# Tuning a minibinder against 4-hydroxy-tetrahydrodipicolinate synthase

The most distinctive residue of this site on 4-hydroxy-tetrahydrodipicolinate synthase is the target's N-terminal methionine, which offers both a flexible nonpolar side chain and a backbone open to hydrogen bonding. An 86-residue minibinder lays three helices over the loop-rich surface around it.

Target sequence: MFGGSLVAIVTPMTTGGEIDYKSFEKLIDWQLVNNTDGLVVLGSTGEASTITFSERTKIIQRTVDQVNKRIPVLVGTGSNSTSYTIELTRHAMEIGANAALIVTPYYNKPTQEGLFRHFEAVAKAVPIAQVLYNVPSRTACDLLSETILRLVKLFPNIVGIKDATGDIKRVKRLLKIQGNNQLDLISGDDNTAMDFMLSGGKGTISVIANILPKQCHDLCTAIASGKIEFARKCNEKLFPLRRLLFIETNPIPIKWVLSQVGMIKEGIRLPLTFFDKKYHDAMREAMHQLGIEKSSVF

Starting binder sequence: SDLDDLSDDEKVERYVRRFERFYSKEFLELYKRRVAIEEGPGSDELARRRFRRRYLRILEFMLANLDLSDDVKRRIRERMVEELRQ

Structure prediction before any mutation:
């Protein structure tokens, strides 16, 4: 169901921290004309943790209406409360999301049985396609392959997983223990995305696709069509930028990149801050090497 | 709940609209292109069968978990199955 290059899109903001819906509309159009295969709103890249419920409604509604079924719209609906996760997931479904991206509970560190019962409850409560999201570096818990298999066997609306562990052996293990590939394996780690897809993954949800959507689409297509040498060359060109996009907490660097090319304003919400000046020259050099400049976007 | 006030016809229309957000002709066309990249030309019927099988499994699970009469569930299923044939 899901595959290719999906973007974890930023939420544009004015310098005062208000959501810049005009810039958001332009970003969505630019993603669409550059062959993006799916759009993820309100993940960590979208600053979901500082977005109010009223703002969530408007972001989701505008995205769904503008995309108009041309590509899938996934909405980040995870939280560390099962009941609130159900509420957010139902809300996204009712507005018209095509799927929910549901991060594992963070901070409270559930057991594997707790993780199973959490996702069981959400799958039963909300009749929407659901993509699990495992990112231990942000959550301090780890959704293990056996728990994923247990969920997928019981809940057909659990259709995918975004795996941000960077552990390529997991994609191989999931394919082996599942037998039939009923689960779309999607990379959530920009640095290992090519190796993930070469191992049987269907695509990637990435930060770098915010600024290089066509290049990310072309990379995913080349891998899927078996043009591996071309794919390797495409992937290698992205290394300098990909590294720097995580030198501070995402989405701090990518929002700065987008602001430097005039696609968004400089706004970001506390507790996240403006990209530290000490990294600006290195980032400008990486952008220059890739031909990223004001005239090459929009 | 909104559902407590709806007629059977209104329930069918409400749930068909909800399930259509998960399925669309546009998503099937995107899926066909992705399968063609992997499998080569002439893969459209394979893609349609894979998409339909997976979607029907999901639809049956979702219907089984809804507190609706068997007749309302049957009508939703029939509408959604017809959309998959187009």
């Amino acid at each position: 169901m899901f595959g290719g290059s999906l973007v974890a899109i930023v939420t544009p903001m004015t310098t005062g921290g208000e959501i810049d819906y005009k810039s958001f509309e332009k970003l969505i159009d630019w993603q669409l004309v550059n062959n993006t295969d799916g759009l993820v709103v309100l993940g960590s890249t979208g600053e979901a943790s500082t977005i109010t419920f009223s703002e969530r409604t408007k972001i989701i509604q505008r995205t769904v209406d503008q995309v108009n079924k041309r590509i899938p719209v996934l909405v980040g609906t995870g939280s560390n409360s099962t009941s609130y996760t159900i509420e957010l997931t139902r809300h996204a479904m009712e507005i018209g999301a095509n799927a929910a991206l549901i991060v594992t509970p963070y901070y409270n560190k559930p057991t594997q049985e707790g993780l199973f019962r959490h996702f069981e409850a959400v799958a039963k409560a909300v009749p929407i396609a659901q993509v699990l999201y495992n990112v231990p570096s942000r959550t301090a818990c780890d959704l293990l392959s056996e728990t994923i298999l247990r969920l997928v066997k019981l809940f057909p609306n659990i259709v995918g997983i975004k795996d941000a562990t960077g552990d390529i052996k997991r994609v191989k293990r999931l394919l082996k223990i599942q037998g039939n590939n009923q689960l779309d394996l999607i990379s959530g780690d920009d640095n290992t995305a090519m190796d993930f897809m070469l191992s049987g993954g269907k695509g990637t949800i990435s930060v770098i696709a915010n600024i290089l959507p066509k290049q990310c689409h072309d990379l995913c297509t080349a891998i899927a069509s078996g043009k591996i040498e071309f794919a390797r060359k495409c992937n290698e060109k992205l290394f300098p930028l990909r590294r720097l996009l995580f030198i501070e907490t995402n989405p701090i660097p990518i929002k700065w990149v987008l602001s430097q090319v005039g696609m968004i304003k400089e706004g970001i919400r506390l507790p996240l801050t403006f990209f530290d000046k000490k990294y600006h020259d290195a980032m400008r050099e990486a952008m220059h090497q890739l031909g990223i400049e004001k005239s090459s976007v929009f | 709940s909104d559902l407590d006030d709806l007629s059977d016809d209104e329930k069918v229309e409400r749930y068909v609209r909800r399930f259509e957000r998960f399925y669309s002709k546009e998503f099937l066309e995107l899926y066909k292109r992705r399968v063609a990249i992997e499998e080569g030309p002439g893969s459209d019927e394979l893609a349609r069968r894979r998409f339909r099988r997976r979607y029907l499994r999901i639809l049956e699970f979702m219907l089984a978990n809804l507190d609706l009469s068997d007749d309302v569930k049957r009508r939703i299923r029939e509408r959604m199955v017809e959309e998959l044939r187009q």

All structures and binding changes here are computed by a model, not measured. Each candidate is made from, and compared with, the best design so far, called the working design.

Candidate 1. For R34L+R57K, predicted affinity falls far below that of the starting design. Binder Arg34, on helix 2, hydrogen-bonds to the target's Met1 backbone and rests against its Phe2 and Gly3, while leucine keeps only Gly3. On helix 3, Lys57 loses arginine's hydrogen bond to target Gln182. Either polar loss could contribute.

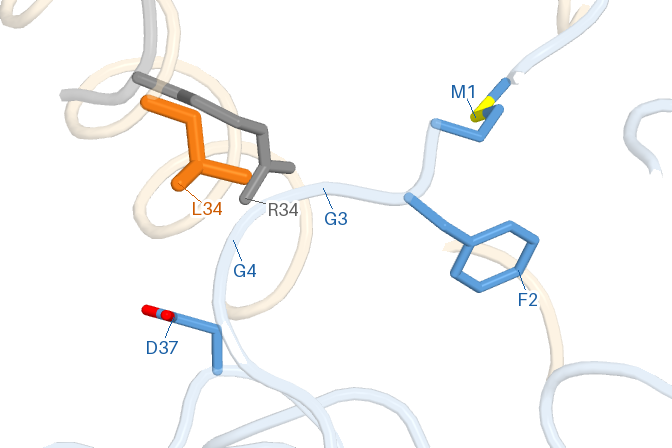
R34L near target Met1, Phe2 and Gly3, with the old side chain gray, the new one orange and target residues blue. The close-ups each come from a single predicted structure, whose polar contacts are dashed; the text goes by what most predictions agree on, which may be fewer bonds.

Candidate 2. Modeling suggests that R34L+M62Y greatly loosens binding. Besides removing Arg34, it puts a bulky ring on helix 3, where binder Met62 fits against target Pro127, Ile128 and Asn157. The variant cannot be placed reliably, so the cause stays unclear.

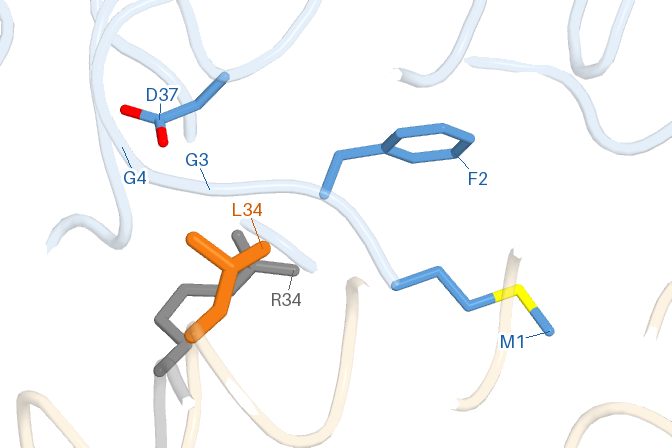
R34L beside target Met1, Phe2 and Gly3.

Candidate 3. Introducing R21K+E26D+R54K is predicted to lower binding. Binder Arg54, on helix 3, pairs with target Asp184 and hydrogen-bonds to the target backbone at Val159 and Gln182, whereas lysine keeps only the contact with target Met1. Binder Lys21 lets go of target Gly96 and Asn98, although binder Asp26 gains a salt bridge to target Lys69. Charge alone seems a poor substitute for arginine's branched hydrogen-bonding tip.

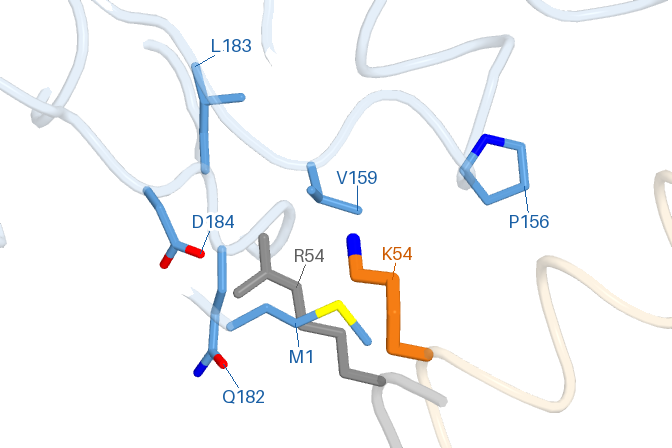
R54K among target Met1, Val159, Gln182 and Asp184.

Candidate 4. The R21N+F27Y variant is predicted to outperform the working design. On helix 2, Tyr27 stays against target Pro72 and Asn98, trades target Ile71 for Met1, and adds a hydrogen bond to Asn98. On helix 1, Asn21 preserves arginine's contacts. The new hydroxyl is a plausible cause, but neither mutation is tested alone. Both are carried forward.

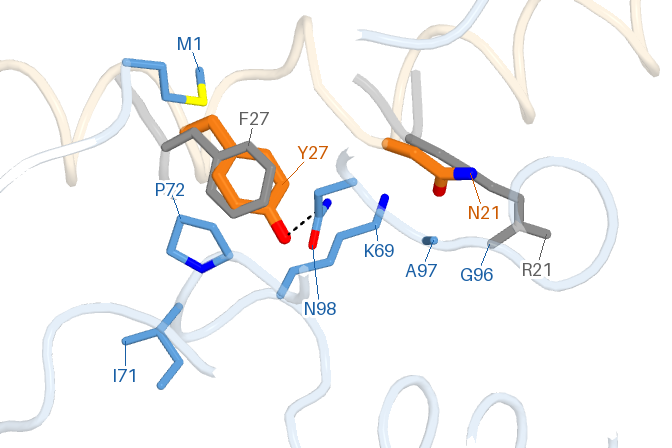
F27Y and R21N with target Met1, Pro72, Gly96 and Asn98.

Candidate 5. Per the model, N21R+Y27L+F61N sharply lowers affinity. The binder loses the Tyr27 ring and also Phe61, which lies on helix 3 against target Phe155, Pro156 and Asn157. Lost aromatic packing may be responsible, though there is no dependable structure to check.

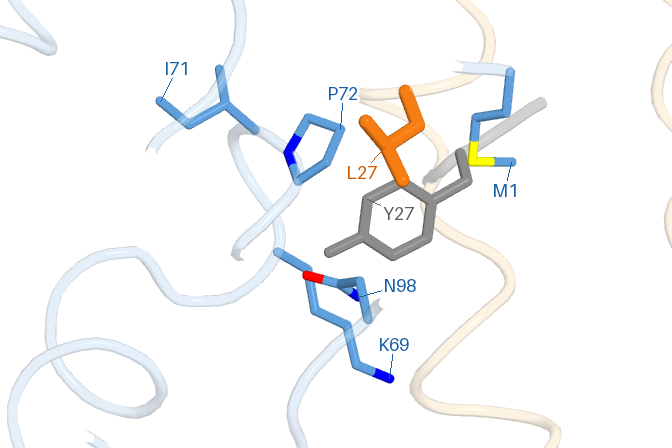
Y27L, laid onto the earlier design's pose, near target Met1, Pro72 and Asn98.

Candidate 6. With R18N+E20S+I37L, the binder is expected to bind about as strongly as before. On helix 1, Asn18 keeps target Met93 but loses arginine's salt bridge to target Glu94, and position 20 has little contact either way. Binder Leu37 retains target Thr221 and Ala224 but not Ser225. The losses appear cheap or offset elsewhere, and the mutations are not kept.

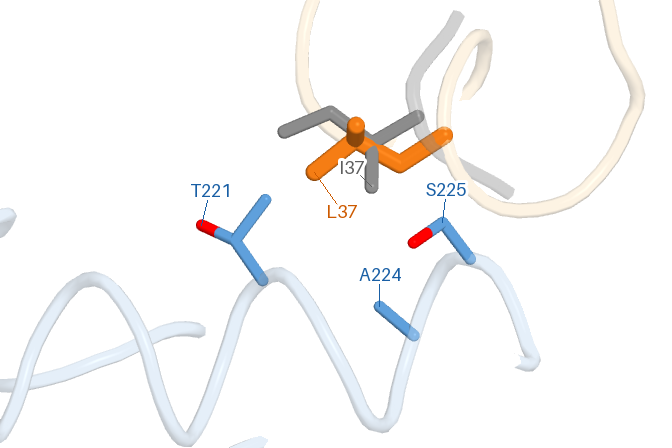
I37L beside target Thr221, Ala224 and Ser225.

Candidate 7. For R18Y+N21R+Y31F, predicted affinity improves. Binder Tyr18 lies against target Met93 and Glu94, replacing a salt bridge with packing. The restored binder Arg21 adds a hydrogen bond to the target's Gly96 backbone, despite approaching its positive Lys69. Binder Phe31 largely withdraws from target Met1, whose backbone now bonds to binder Tyr55. The credit cannot be divided, and all three mutations enter the working design.

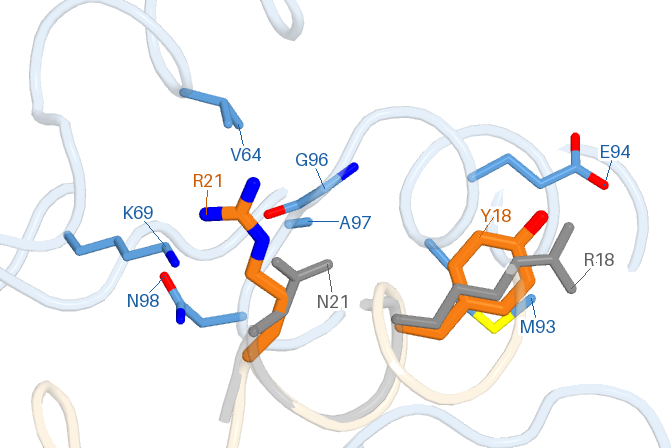
N21R and R18Y with target Lys69, Met93, Glu94 and Gly96.

Candidate 8. The modeled complex suggests that Y15L+N65S greatly loosens binding. Binder Tyr15 and Asn65 only graze target Pro127 and Lys124, respectively, and their replacements make no lasting contact. That hardly explains so large a drop. Packing lost by binder Tyr18, Phe19 and Leu30 hints at an indirect effect.

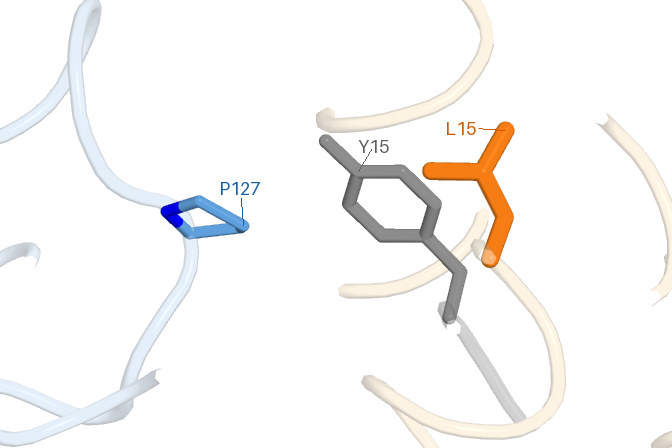
Y15L near target Pro127.

Candidate 9. Introducing L30R+R54W is predicted to reduce binding severely. On helix 2, Arg30 exchanges some of leucine's packing for backbone hydrogen bonds and a salt bridge to target Asp37. Binder Trp54 touches target Met1 and Val159 but loses arginine's polar network, and the binder shifts. The new bonds apparently cannot make up for the disruption.

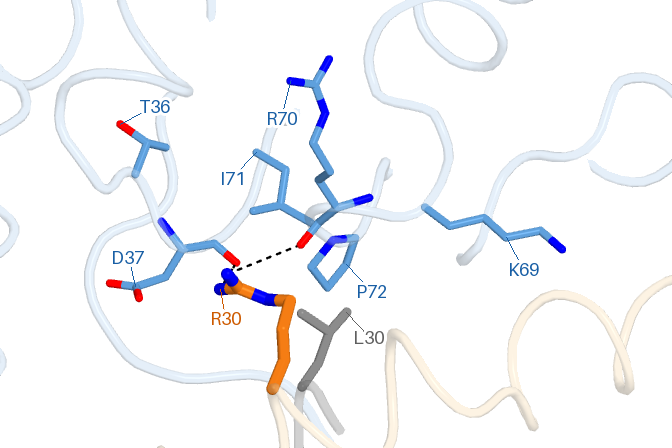
L30R among target Asp37, Arg70, Ile71 and Pro72.

Candidate 10. The R34E+I58V+M62F variant performs far worse than the working design in the prediction. It reverses a binder charge beside target Gly3, shortens a side chain against target Pro156, and puts a rigid ring near target Pro127. Without a trustworthy placement, none of these can be singled out.

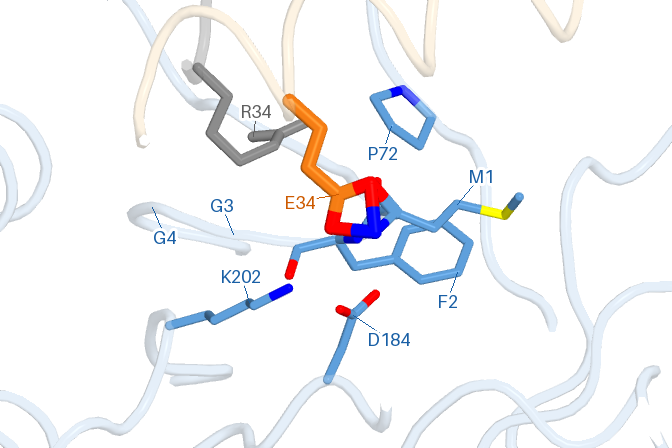
R34E near target Gly3, Asp184 and Lys202.

Candidate 11. Per the model, Y18A+E38S+F61V greatly lowers affinity. Binder Ala18 no longer reaches target Met93 or Glu94, and Ser38, on helix 2, loses the salt bridge to target Lys202. Binder Val61 keeps target Pro156 but not Phe155 or Asn157. Every side chain shrinks, so lost reach is a likely explanation.

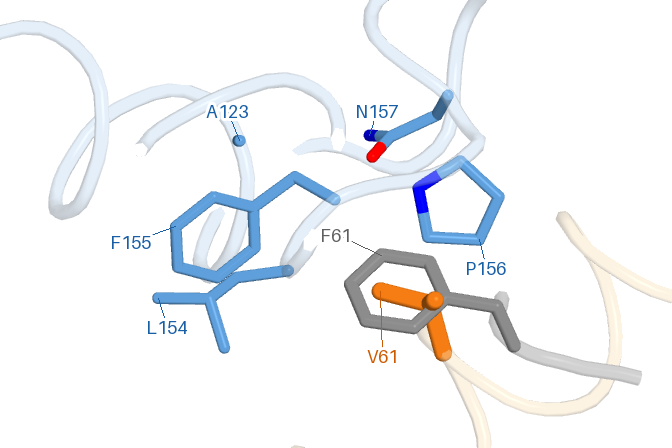
F61V beside target Phe155, Pro156 and Asn157.

Candidate 12. With F22Y+I37L+N65H, the binder is expected to bind much less strongly. On helix 1, Tyr22 gains packing and a backbone hydrogen bond at target Ile128, whereas phenylalanine merely brushed target Met1. Binder positions 37 and 65 keep their partners. These local contacts do not explain the drop, though elsewhere binder Tyr55 loses its bond to target Met1.

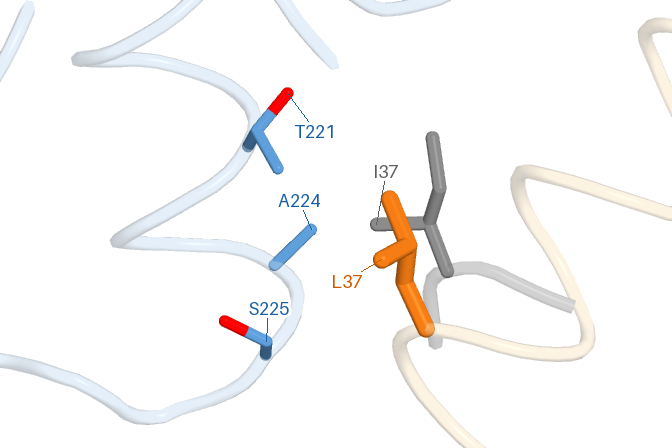
I37L near target Thr221, Ala224 and Ser225.

Candidate 13. For I37D+R57E, predicted affinity declines steeply. Binder Ile37 normally sits against target Thr221 and Ala224, and binder Arg57 against target Pro156. Carboxylates are costly to take out of water and may suit these patches poorly, but the model settles on no clear arrangement.

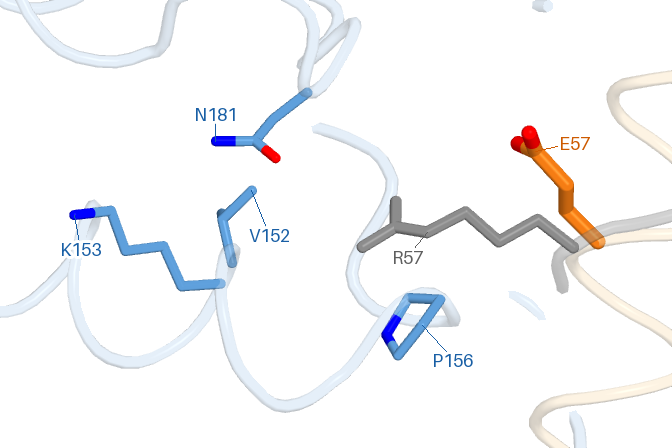
R57E, laid onto the earlier design's pose, near target Lys153 and Pro156.

Candidate 14. The modeled complex suggests that L30T+E38T loosens binding by a wide margin. Binder Leu30 covers target Arg70, Ile71 and Pro72, while threonine offers only a hydrogen bond to the Arg70 backbone. Binder Thr38 loses the salt bridge to target Lys202. As in candidate 9, polar bonding at position 30 does not rescue the combination.

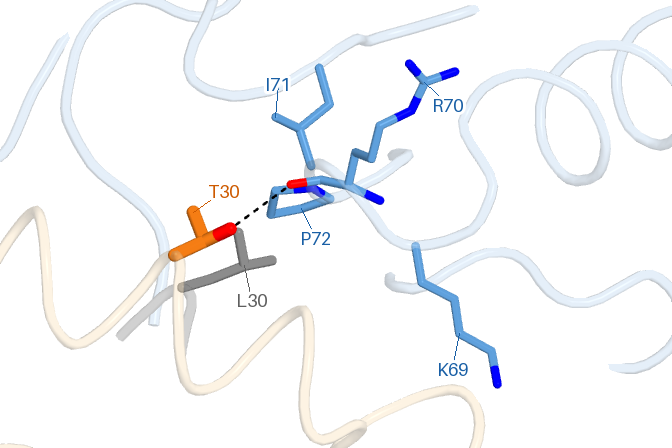
L30T beside target Arg70, Ile71 and Pro72.

Candidate 15. Introducing F22M+R34L+R54I is predicted to weaken binding drastically. The resulting geometry is uncertain, but neither leucine nor isoleucine can reproduce the side-chain hydrogen bonds that the two binder arginines make to the target backbone. Losing the ring of binder Phe22 may also matter.

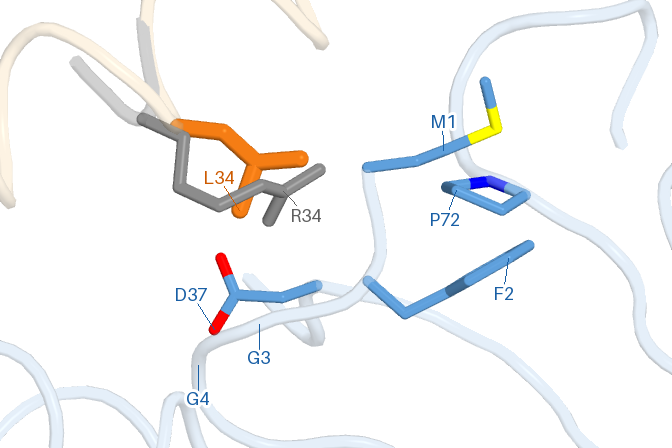
R34L, laid onto the earlier design's pose, near target Met1, Phe2 and Gly3.

Candidate 16. The R21H+L30E variant is predicted to perform far worse than the working design. Histidine may not reach target Gly96 as arginine does, and glutamate brings charge to the nonpolar target residues Ile71 and Pro72. Both ideas are tentative, since no reliable complex emerges.

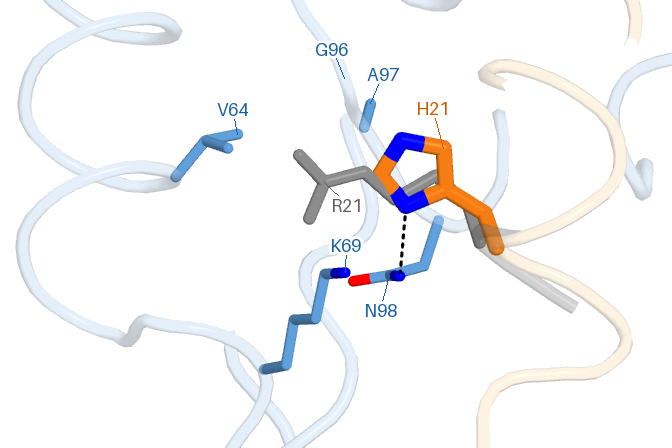
R21H near target Lys69, Gly96 and Asn98.

The best design overall is candidate 7, which has a confidently modeled interface and is predicted to bind better than the start. Its net mutations are R18Y+F27Y+Y31F, since binder position 21 returns to arginine.

Final binder sequence: SDLDDLSDDEKVERYVRYFERFYSKEYLELFKRRVAIEEGPGSDELARRRFRRRYLRILEFMLANLDLSDDVKRRIRERMVEELRQ

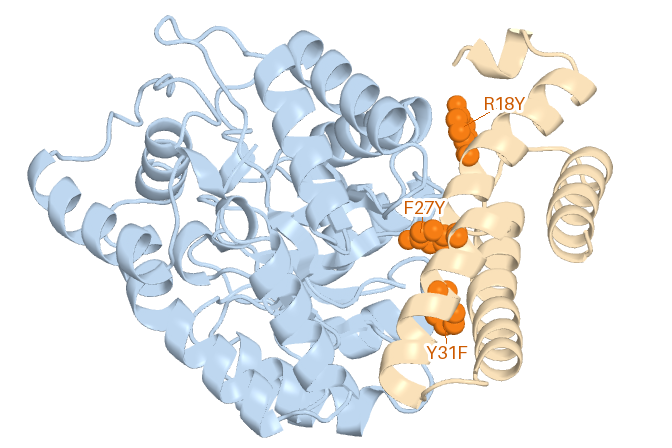
The whole final complex, with the target pale blue, the binder pale orange and side chains that differ from the start as orange spheres.

Against this target, the predictions favor broad packing combined with long polar side chains. For packing, they favor binder tyrosines at 18, against target Met93 and Glu94, and at 27, against target Met1 and Pro72. Nonpolar binder residues cover the rest: Leu30 by target Ile71, Ile37 by target Ala224, and Ile58, Phe61 and Met62 across the target loops holding Pro127 and Pro156. For polar contacts, they favor binder arginines at 21, 34 and 54 reaching the target backbone, with binder Arg54 and Glu38 paired to target Asp184 and Lys202, respectively.

The predictions disfavor replacing binder Arg34 or Arg54, shrinking Glu38 or Phe61, or making position 30 polar. They also caution against assuming that an extra hydrogen bond helps, or that a residue with little contact is free to change. Because every candidate combines mutations, each preference for a single position remains an inference.